# Shaping a nanobody to the loops of serine O-acetyltransferase

A lysine, with its long carbon chain and positively charged tip, stands out in a patch of loops on serine O-acetyltransferase from Segatella copri. This patch is the target site, and the binder is a nanobody whose three variable loops, CDR1 to CDR3, sit on a supporting framework. All structures and binding effects here are computed estimates, and none has been tested in the laboratory.

The target sequence, possibly a single domain of the enzyme: MYKNQFGPGLYIMHYGTIVVNPLCRIGINCNINADVNIGMGGSIIGNDCYISPGVKIVKPVHIGNHVVIGANAVVTKDIPDDCMVVGIPAKIIKRFDHNIQQWVKV

The starting nanobody: QVQLQESGGGLVQAGGSLRLSCAVSGITISRYNMYWYRQAPGKQRELVAIILIDGTLLYADSAKGRFTISRDNTKNTVYLQMDNLKPEDTAVYYCNAHNDDGDYWGQGTQVTVSS

Here is the predicted structure of the unmutated complex.
Amino acid sequence: MYKNQFGPGLYIMHYGTIVVNPLCRIGINCNINADVNIGMGGSIIGNDCYISPGVKIVKPVHIGNHVVIGANAVVTKDIPDDCMVVGIPAKIIKRFDHNIQQWVKV
Amino acid sequence: QVQLQESGGGLVQAGGSLRLSCAVSGITISRYNMYWYRQAPGKQRELVAIILIDGTLLYADSAKGRFTISRDNTKNTVYLQMDNLKPEDTAVYYCNAHNDDGDYWGQGTQVTVSS
Repeated sequence: MYKNQFGPGLYIMHYGTIVVNPLCRIGINCNINADVNIGMGGSIIGNDCYISPGVKIVKPVHIGNHVVIGANAVVTKDIPDDCMVVGIPAKIIKRFDHNIQQWVKV
Repeated sequence: QVQLQESGGGLVQAGGSLRLSCAVSGITISRYNMYWYRQAPGKQRELVAIILIDGTLLYADSAKGRFTISRDNTKNTVYLQMDNLKPEDTAVYYCNAHNDDGDYWGQGTQVTVSS
């Protein structure tokens, strides 16, 4: 991994294989779980993201802040701030509503 | 020049099968992630299947159990076997090759599934 590829506060909750392409940049306070692959082309990931086990990011994408990516999801497109995504391909299933401080179904 | 040429599309009855091919020149497919995408009229292009450089196969939820991606590195060709086709599979199917050095797309092949 290159210097300054990750912002402060990176949490790796479980030991396992994590692959991050050297062109990728990841913000502060992100959680990255086992069997995650952040692949070729250099993705940009914002702050406070939770990347569940088995996630594959297979295209260069911009992922915003406060994003939750569900287990085994495959990401091919940009993800806005405050989203929860699941599936293959990953699709938004919830958004965080800051006015009520809750995840809301979409 | 890098060229991806899809073939094998056509008109097929629902429940039928088609095999798409993507013949590649100018790059060696074993060094790329290889994808099939599709685009139906009025819709955004969507993922169908991936074969990663390490051989891992990934399928869109809409394709699981019906479609199979494969490659033949000696022929520099990627395939999509499509079984139990449905009218909603009607689309232009695109081959895509991607790695840190490049992102290349074919021109597409039309698949039309009649009920």

Numbering is sequential along each chain, with no antibody scheme applied. The lysine is target Lys59, initially surrounded by binder Tyr35, Tyr37, Asn96, His98 and Asp103. Every substitution is made in the binder, on the running best, which is at first the starting design.

## 1. Tyrosine at 99

Problem: What does N99Y do in CDR3?

Solution: The variant is expected to be a much weaker binder. Asn99 rests against target Met40, and with tyrosine there the model finds no reliable binding arrangement. An aromatic ring often suits a methionine, so the original contact does not explain the loss.

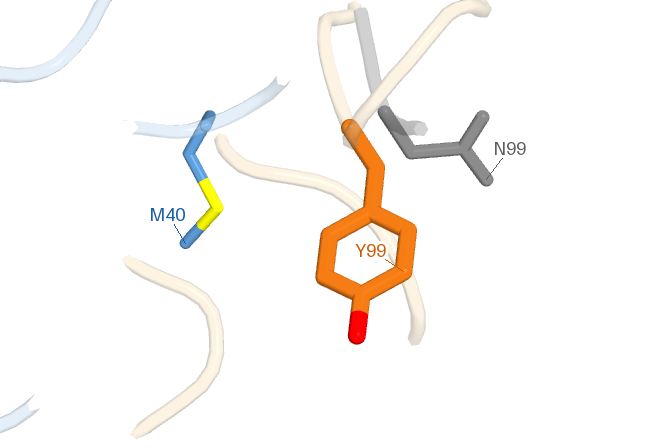
N99Y beside target Met40, with the old side chain in gray, the new one in orange and target residues in blue. Here and below, any dashes link polar atoms that lie close in one sampled model; the description keeps to bonds found in a majority of the models.

## 2. Alanine at 99, leucine at 100

Problem: How do N99A and D100L fare together in CDR3?

Solution: They score far below the running best, with no dependable placement on the target. Both original residues touch target Met40, and Asp100 also hydrogen-bonds to target Asn21 and the backbone of Gly41. Leucine's side chain cannot make such bonds, although the pairing leaves each substitution's share unknown.

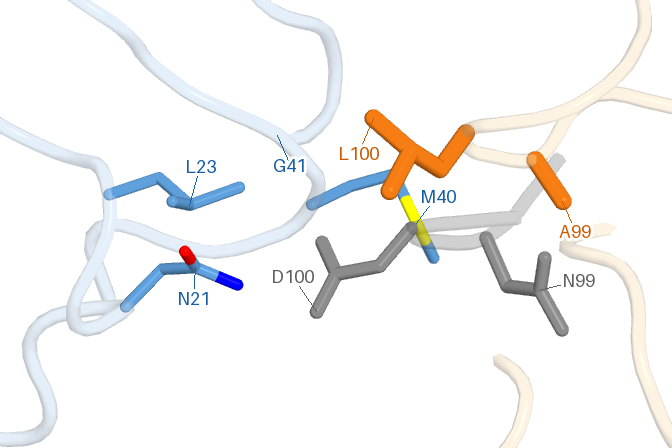
N99A and D100L near target Asn21, Leu23, Met40 and Gly41.

## 3. Alanine at 59

Problem: What follows from Y59A in the binder's CDR2?

Solution: This variant is expected to be a stronger binder and becomes the running best. Tyrosine and alanine both only graze target Ile88, while binder Leu47 loses its contact with target Thr76. These contacts offer no explanation for the gain.

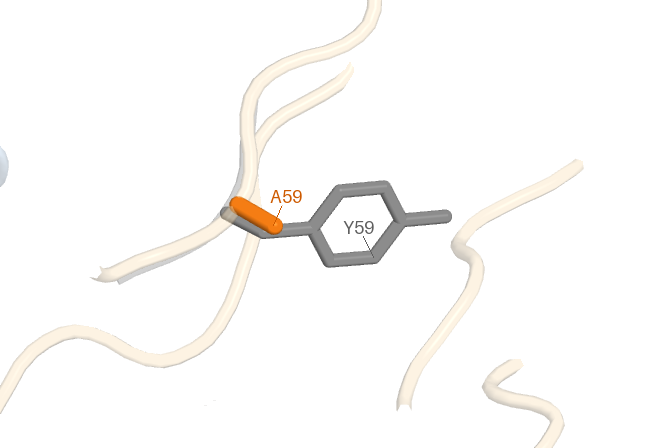
Y59A, with no target residue close enough to be drawn.

## 4. Isoleucine at 103

Problem: How does the design respond to D103I in CDR3?

Solution: It scores far below the running best, and its placement becomes uncertain. Asp103 forms a salt bridge with target Lys59. Isoleucine offers only hydrocarbon to that positive charge, a plausible reason for the drop.

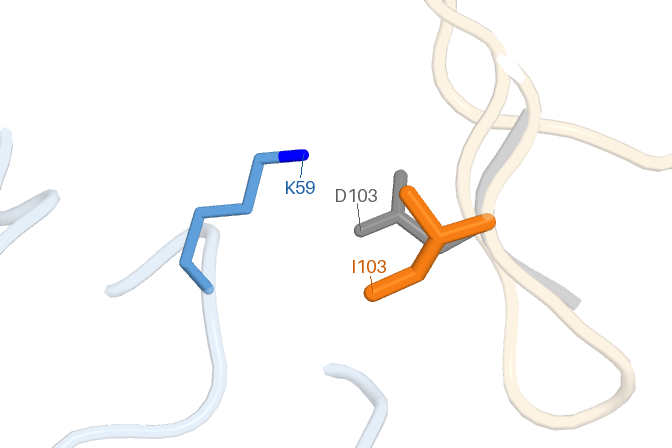
D103I near target Lys59, with the variant laid onto the earlier design's pose.

## 5. Tyrosine at 50, methionine at 99

Problem: What happens when I50Y in CDR2 joins N99M in CDR3?

Solution: A much weaker binder is expected, and no convincing complex emerges. Ile50 makes a compact hydrophobic contact with target Val58, where tyrosine may be too large. Asn99, beside target Met40, also changes, so either substitution could be responsible.

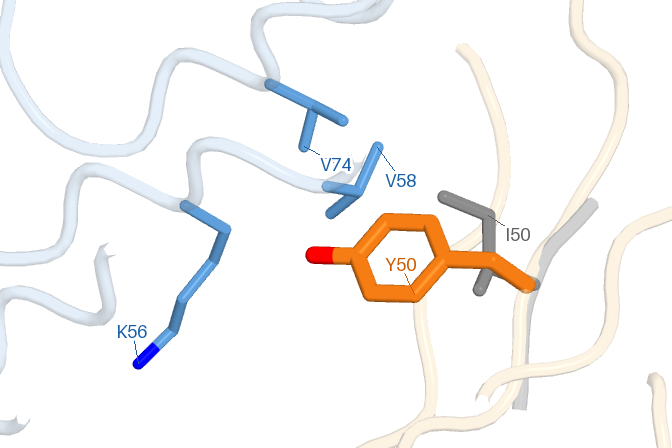
I50Y near target Lys56, Val58 and Val74.

## 6. Tryptophan at 58

Problem: What is the effect of L58W in CDR2?

Solution: The variant scores far below the running best. Leu58 nestles against target Val74, whereas the tryptophan variant cannot be placed with confidence. The rigid double ring may need more room than this spot provides.

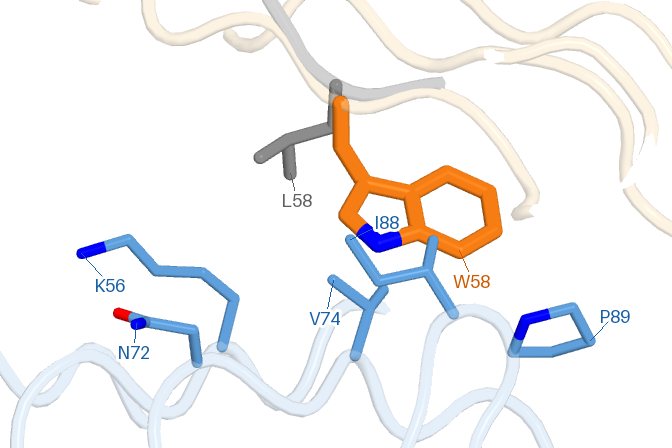
L58W near target Lys56, Val74, Ile88 and Pro89, with the variant laid onto the earlier design's pose.

## 7. Aspartate at 98

Problem: Where does H98D, in CDR3, leave the design?

Solution: It is expected to be a weaker binder. His98 lies against target Met40 and Lys59, while aspartate forms a salt bridge with Lys59 and gives up Met40. Since binder Asp103 already partners the lysine, a second acid may be worth less than the ring's packing.

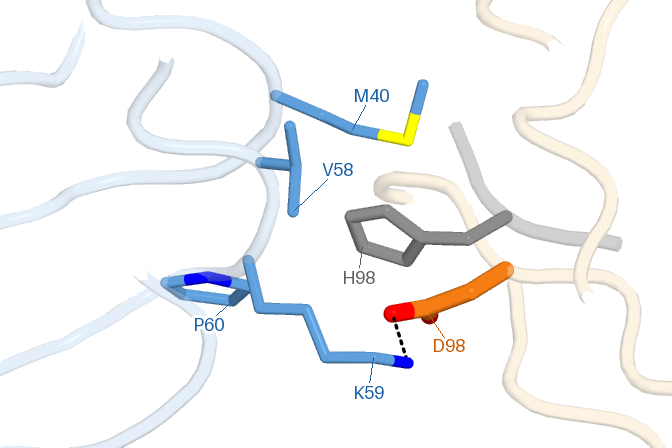
H98D among target Met40, Val58, Lys59 and Pro60.

## 8. Glutamine at 35, valine at 53

Problem: How do Y35Q in CDR1 and I53V in CDR2 perform?

Solution: The pair scores about level with the running best and is not kept. Tyr35 hydrogen-bonds to the backbone of target Val58 and leans on Val58 and Lys59, which glutamine only brushes. Val53 preserves isoleucine's contact with target Met40. Meanwhile, binder His98 gains a hydrogen bond to the Val58 backbone and Leu47 regains target Thr76, possibly offsetting the loss.

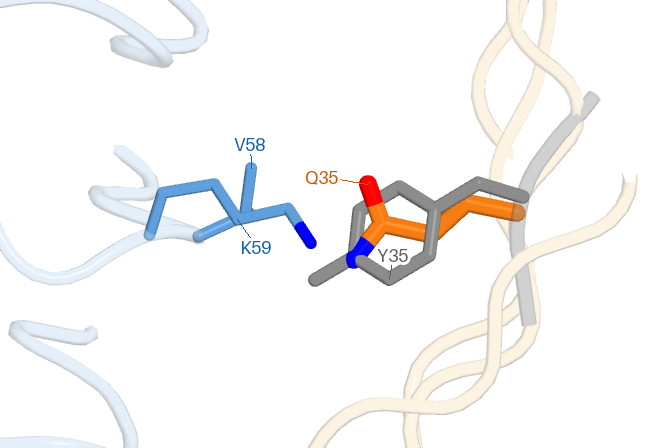
Y35Q beside target Val58 and Lys59.

## 9. Asparagine at 98, arginine at 100

Problem: What comes of combining H98N and D100R in CDR3?

Solution: The combination scores below the running best. Asn98 keeps target Lys59 but loses Met40. Arg100 only skims Met40 and lacks aspartate's hydrogen bonds to target Asn21 and Gly41.

Elsewhere, binder Asn33 and Leu52 reach target Val58 as Ile50 leaves it, and Tyr37 hydrogen-bonds to Lys59 as Asp103 loses its salt bridge. The new contacts apparently fail to cover the losses, which cannot be assigned to either substitution alone.

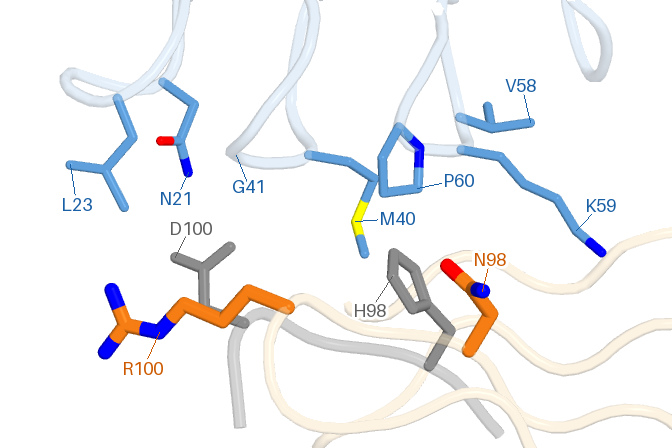
H98N and D100R near target Asn21, Met40, Gly41 and Lys59.

## 10. Glutamate at 35, tryptophan at 99

Problem: What do Y35E in CDR1 and N99W in CDR3 do together?

Solution: The result is expected to be a weaker binder. Glu35 trades tyrosine's packing and its hydrogen bond to target Val58 for a salt bridge with Lys59. Trp99 keeps the contact with target Met40, but binder Asp100 loses its own. Binder Leu47 and His98 gain target Thr76 and Pro60, respectively.

Neither substitution is isolated here. Still, tryptophan finds room at 99, so bulk alone seems unlikely to explain tyrosine's earlier result.

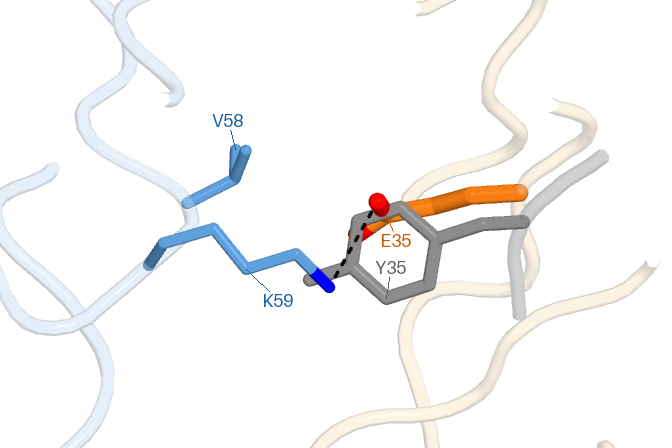
Y35E beside target Val58 and Lys59.

## 11. Tyrosine at 100

Problem: How does D100Y in CDR3 compare?

Solution: It scores below the running best. Like aspartate, tyrosine hydrogen-bonds to target Asn21, and it also rests against that residue. However, the Met40 contact and the Gly41 backbone bond disappear, suggesting that holding Asn21 alone is insufficient.

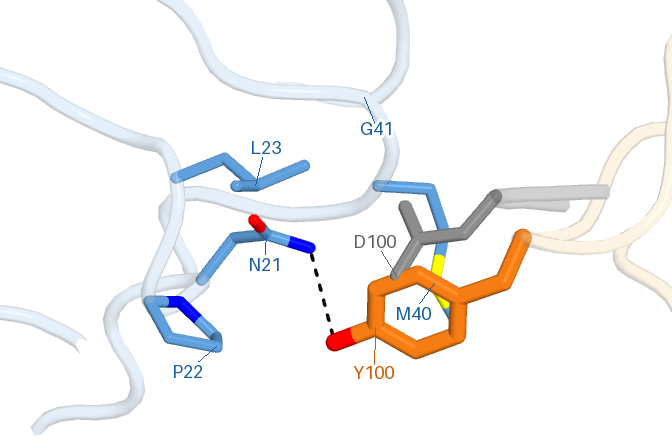
D100Y near target Asn21, Leu23, Met40 and Gly41.

## 12. Phenylalanine at 98

Problem: What does H98F change in CDR3?

Solution: The variant is expected to be a stronger binder, and it takes over as the running best, retaining Ala59. Phenylalanine keeps histidine's contacts with target Met40 and Lys59 and adds Gly41 and Pro60. Its larger, nonpolar ring probably covers this mostly hydrophobic surface more completely.

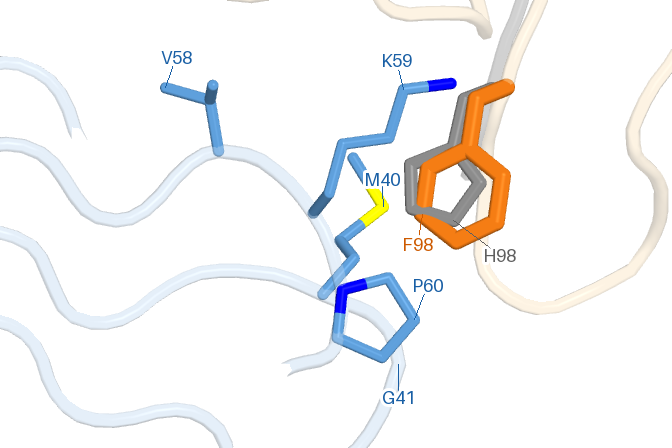
H98F among target Met40, Gly41, Val58, Lys59 and Pro60.

## 13. Leucine at 100

Problem: What does D100L do on its own in CDR3?

Solution: It scores far below the running best. Leucine still touches target Met40, and binder Leu52 gains target Val58, but aspartate's hydrogen bond to the Gly41 backbone is gone. The tyrosine and arginine variants lack that bond too, which points to it as an anchor for CDR3.

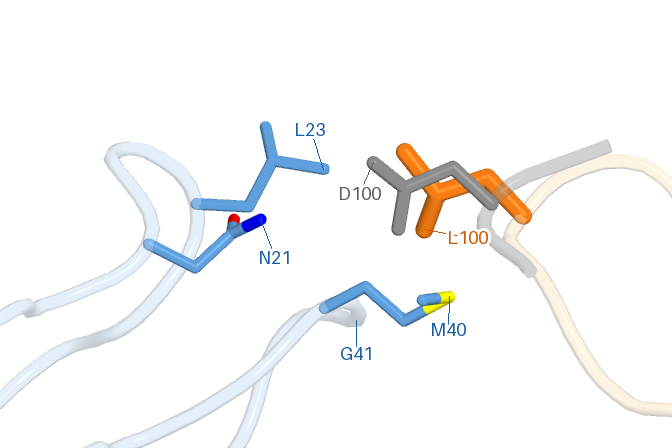
D100L near target Asn21, Leu23, Met40 and Gly41.

## 14. Threonine at 31, isoleucine at 59

Problem: How do R31T in CDR1 and A59I in CDR2 affect the design?

Solution: Together they score above the running best, and both are carried forward with Phe98. Neither arginine nor threonine at 31 holds a lasting contact with the target, and isoleucine, like alanine, only grazes target Ile88. The contacts do not account for the gain, and neither substitution can claim it alone.

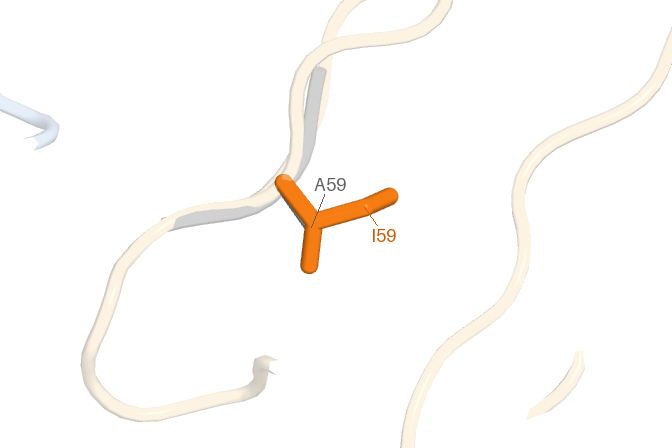
A59I, with no target residue close enough to be drawn.

## 15. Asparagine at 98

Problem: What results from F98N in CDR3?

Solution: A much weaker binder is expected. In the running best, Phe98 covers target Met40, Gly41 and Pro60, whereas asparagine makes only glancing contact with Met40, Val58 and Lys59. Like aspartate, it is probably too small and polar for this surface.

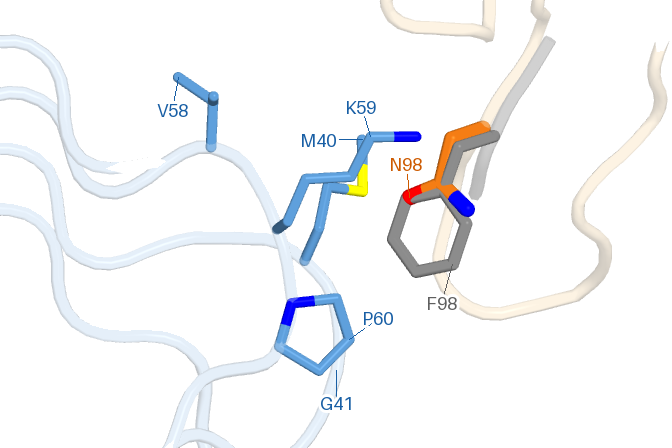
F98N among target Met40, Gly41, Val58, Lys59 and Pro60.

## 16. Leucine at 98

Problem: And what about F98L at the same position?

Solution: It scores about the same as the running best, so Phe98 stays. Leucine lies against target Met40 and Lys59, giving up Gly41 and Pro60. Binder Asp100 shifts its packing from Met40 to target Leu23, and Asp103 loses its salt bridge. Hydrophobic bulk thus seems to matter more than aromaticity at 98, and the salt bridge appears dispensable in this setting.

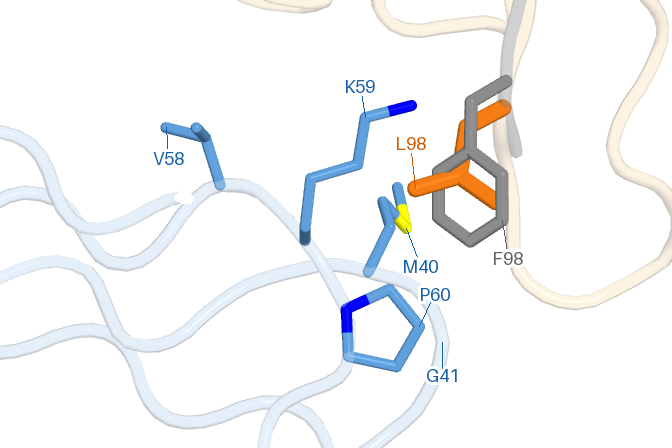
F98L among target Met40, Gly41, Val58, Lys59 and Pro60.

## 17. Asparagine at 35

Problem: How does Y35N fare in CDR1?

Solution: This variant is expected to be a weaker binder. Tyrosine's packing and backbone hydrogen bond at target Val58 vanish, leaving a faint touch on Lys59. Asparagine is probably too short, and unlike in the glutamine variant, no new contacts appear elsewhere to compensate.

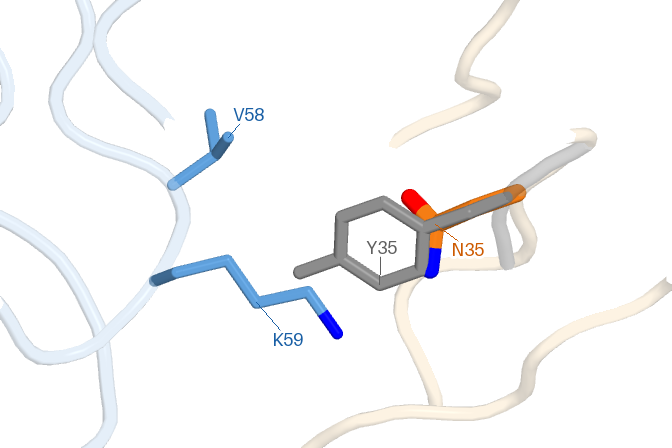
Y35N beside target Val58 and Lys59.

## 18. Phenylalanine at 58, tyrosine at 98

Problem: What happens with L58F in CDR2 and F98Y in CDR3?

Solution: The variant scores below the running best. Phe58 keeps leucine's contacts with target Lys56 and Val74 and adds Ile88. Tyr98 retains target Met40 and Pro60, exchanging Gly41 for Lys59. Elsewhere, binder Tyr37 loses Lys59, Ile53 loses Met40, and Asp100 loses its hydrogen bond to target Asn21. The larger side chains may nudge the binder out of position, though their separate effects are unknown.

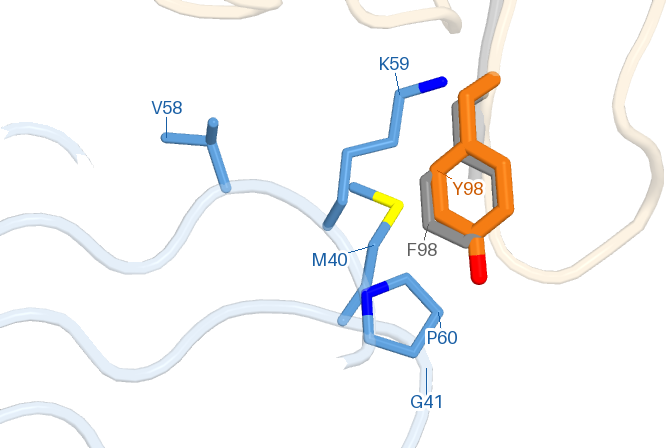
F98Y among target Met40, Gly41, Val58, Lys59 and Pro60.

## The overall best design

Variant 14 is the overall best, differing from the start by R31T, Y59I and H98F. It is expected to be a much stronger binder than the starting nanobody, and its interface is modeled with confidence.

Its sequence: QVQLQESGGGLVQAGGSLRLSCAVSGITISTYNMYWYRQAPGKQRELVAIILIDGTLLIADSAKGRFTISRDNTKNTVYLQMDNLKPEDTAVYYCNAFNDDGDYWGQGTQVTVSS

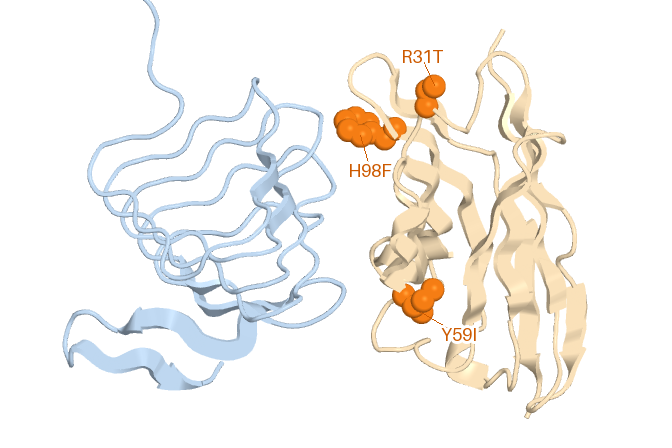
The whole final complex, with the target in pale blue, the binder in pale orange and side chains that differ from the start as orange spheres.

## What this target wants from a binder

The predictions favor a sizable nonpolar side chain at binder position 98, against target Met40: phenylalanine, or leucine about equally. Beside it they favor Asp100, which hydrogen-bonds to target Asn21 and the Gly41 backbone, and Asn99, although the reason for that preference is unclear.

Around target Lys59, the favored arrangement combines a charge partner, Asp103, with a hydrogen bond from Asn96 and packing from Tyr35 and Tyr37. Tyr35 also secures the target's Val58 backbone. Medium-sized aliphatic binder residues suit the nearby surfaces: Ile50 at Val58, Ile53 at Met40, and Leu58 at Lys56 and Val74. Binder Leu47 and Asp61 hold target Pro89 and Ile88, but are never varied. Thr31 and Ile59 are favored as a pair despite hardly meeting the target.

The predictions argue against small polar residues at 98, asparagine at 35, tryptophan at 58, tyrosine at 99, and hydrophobic replacements for the aspartates at 100 and 103. They also discourage giving up existing packing for another salt bridge to target Lys59, since both variants that do so score below their running best.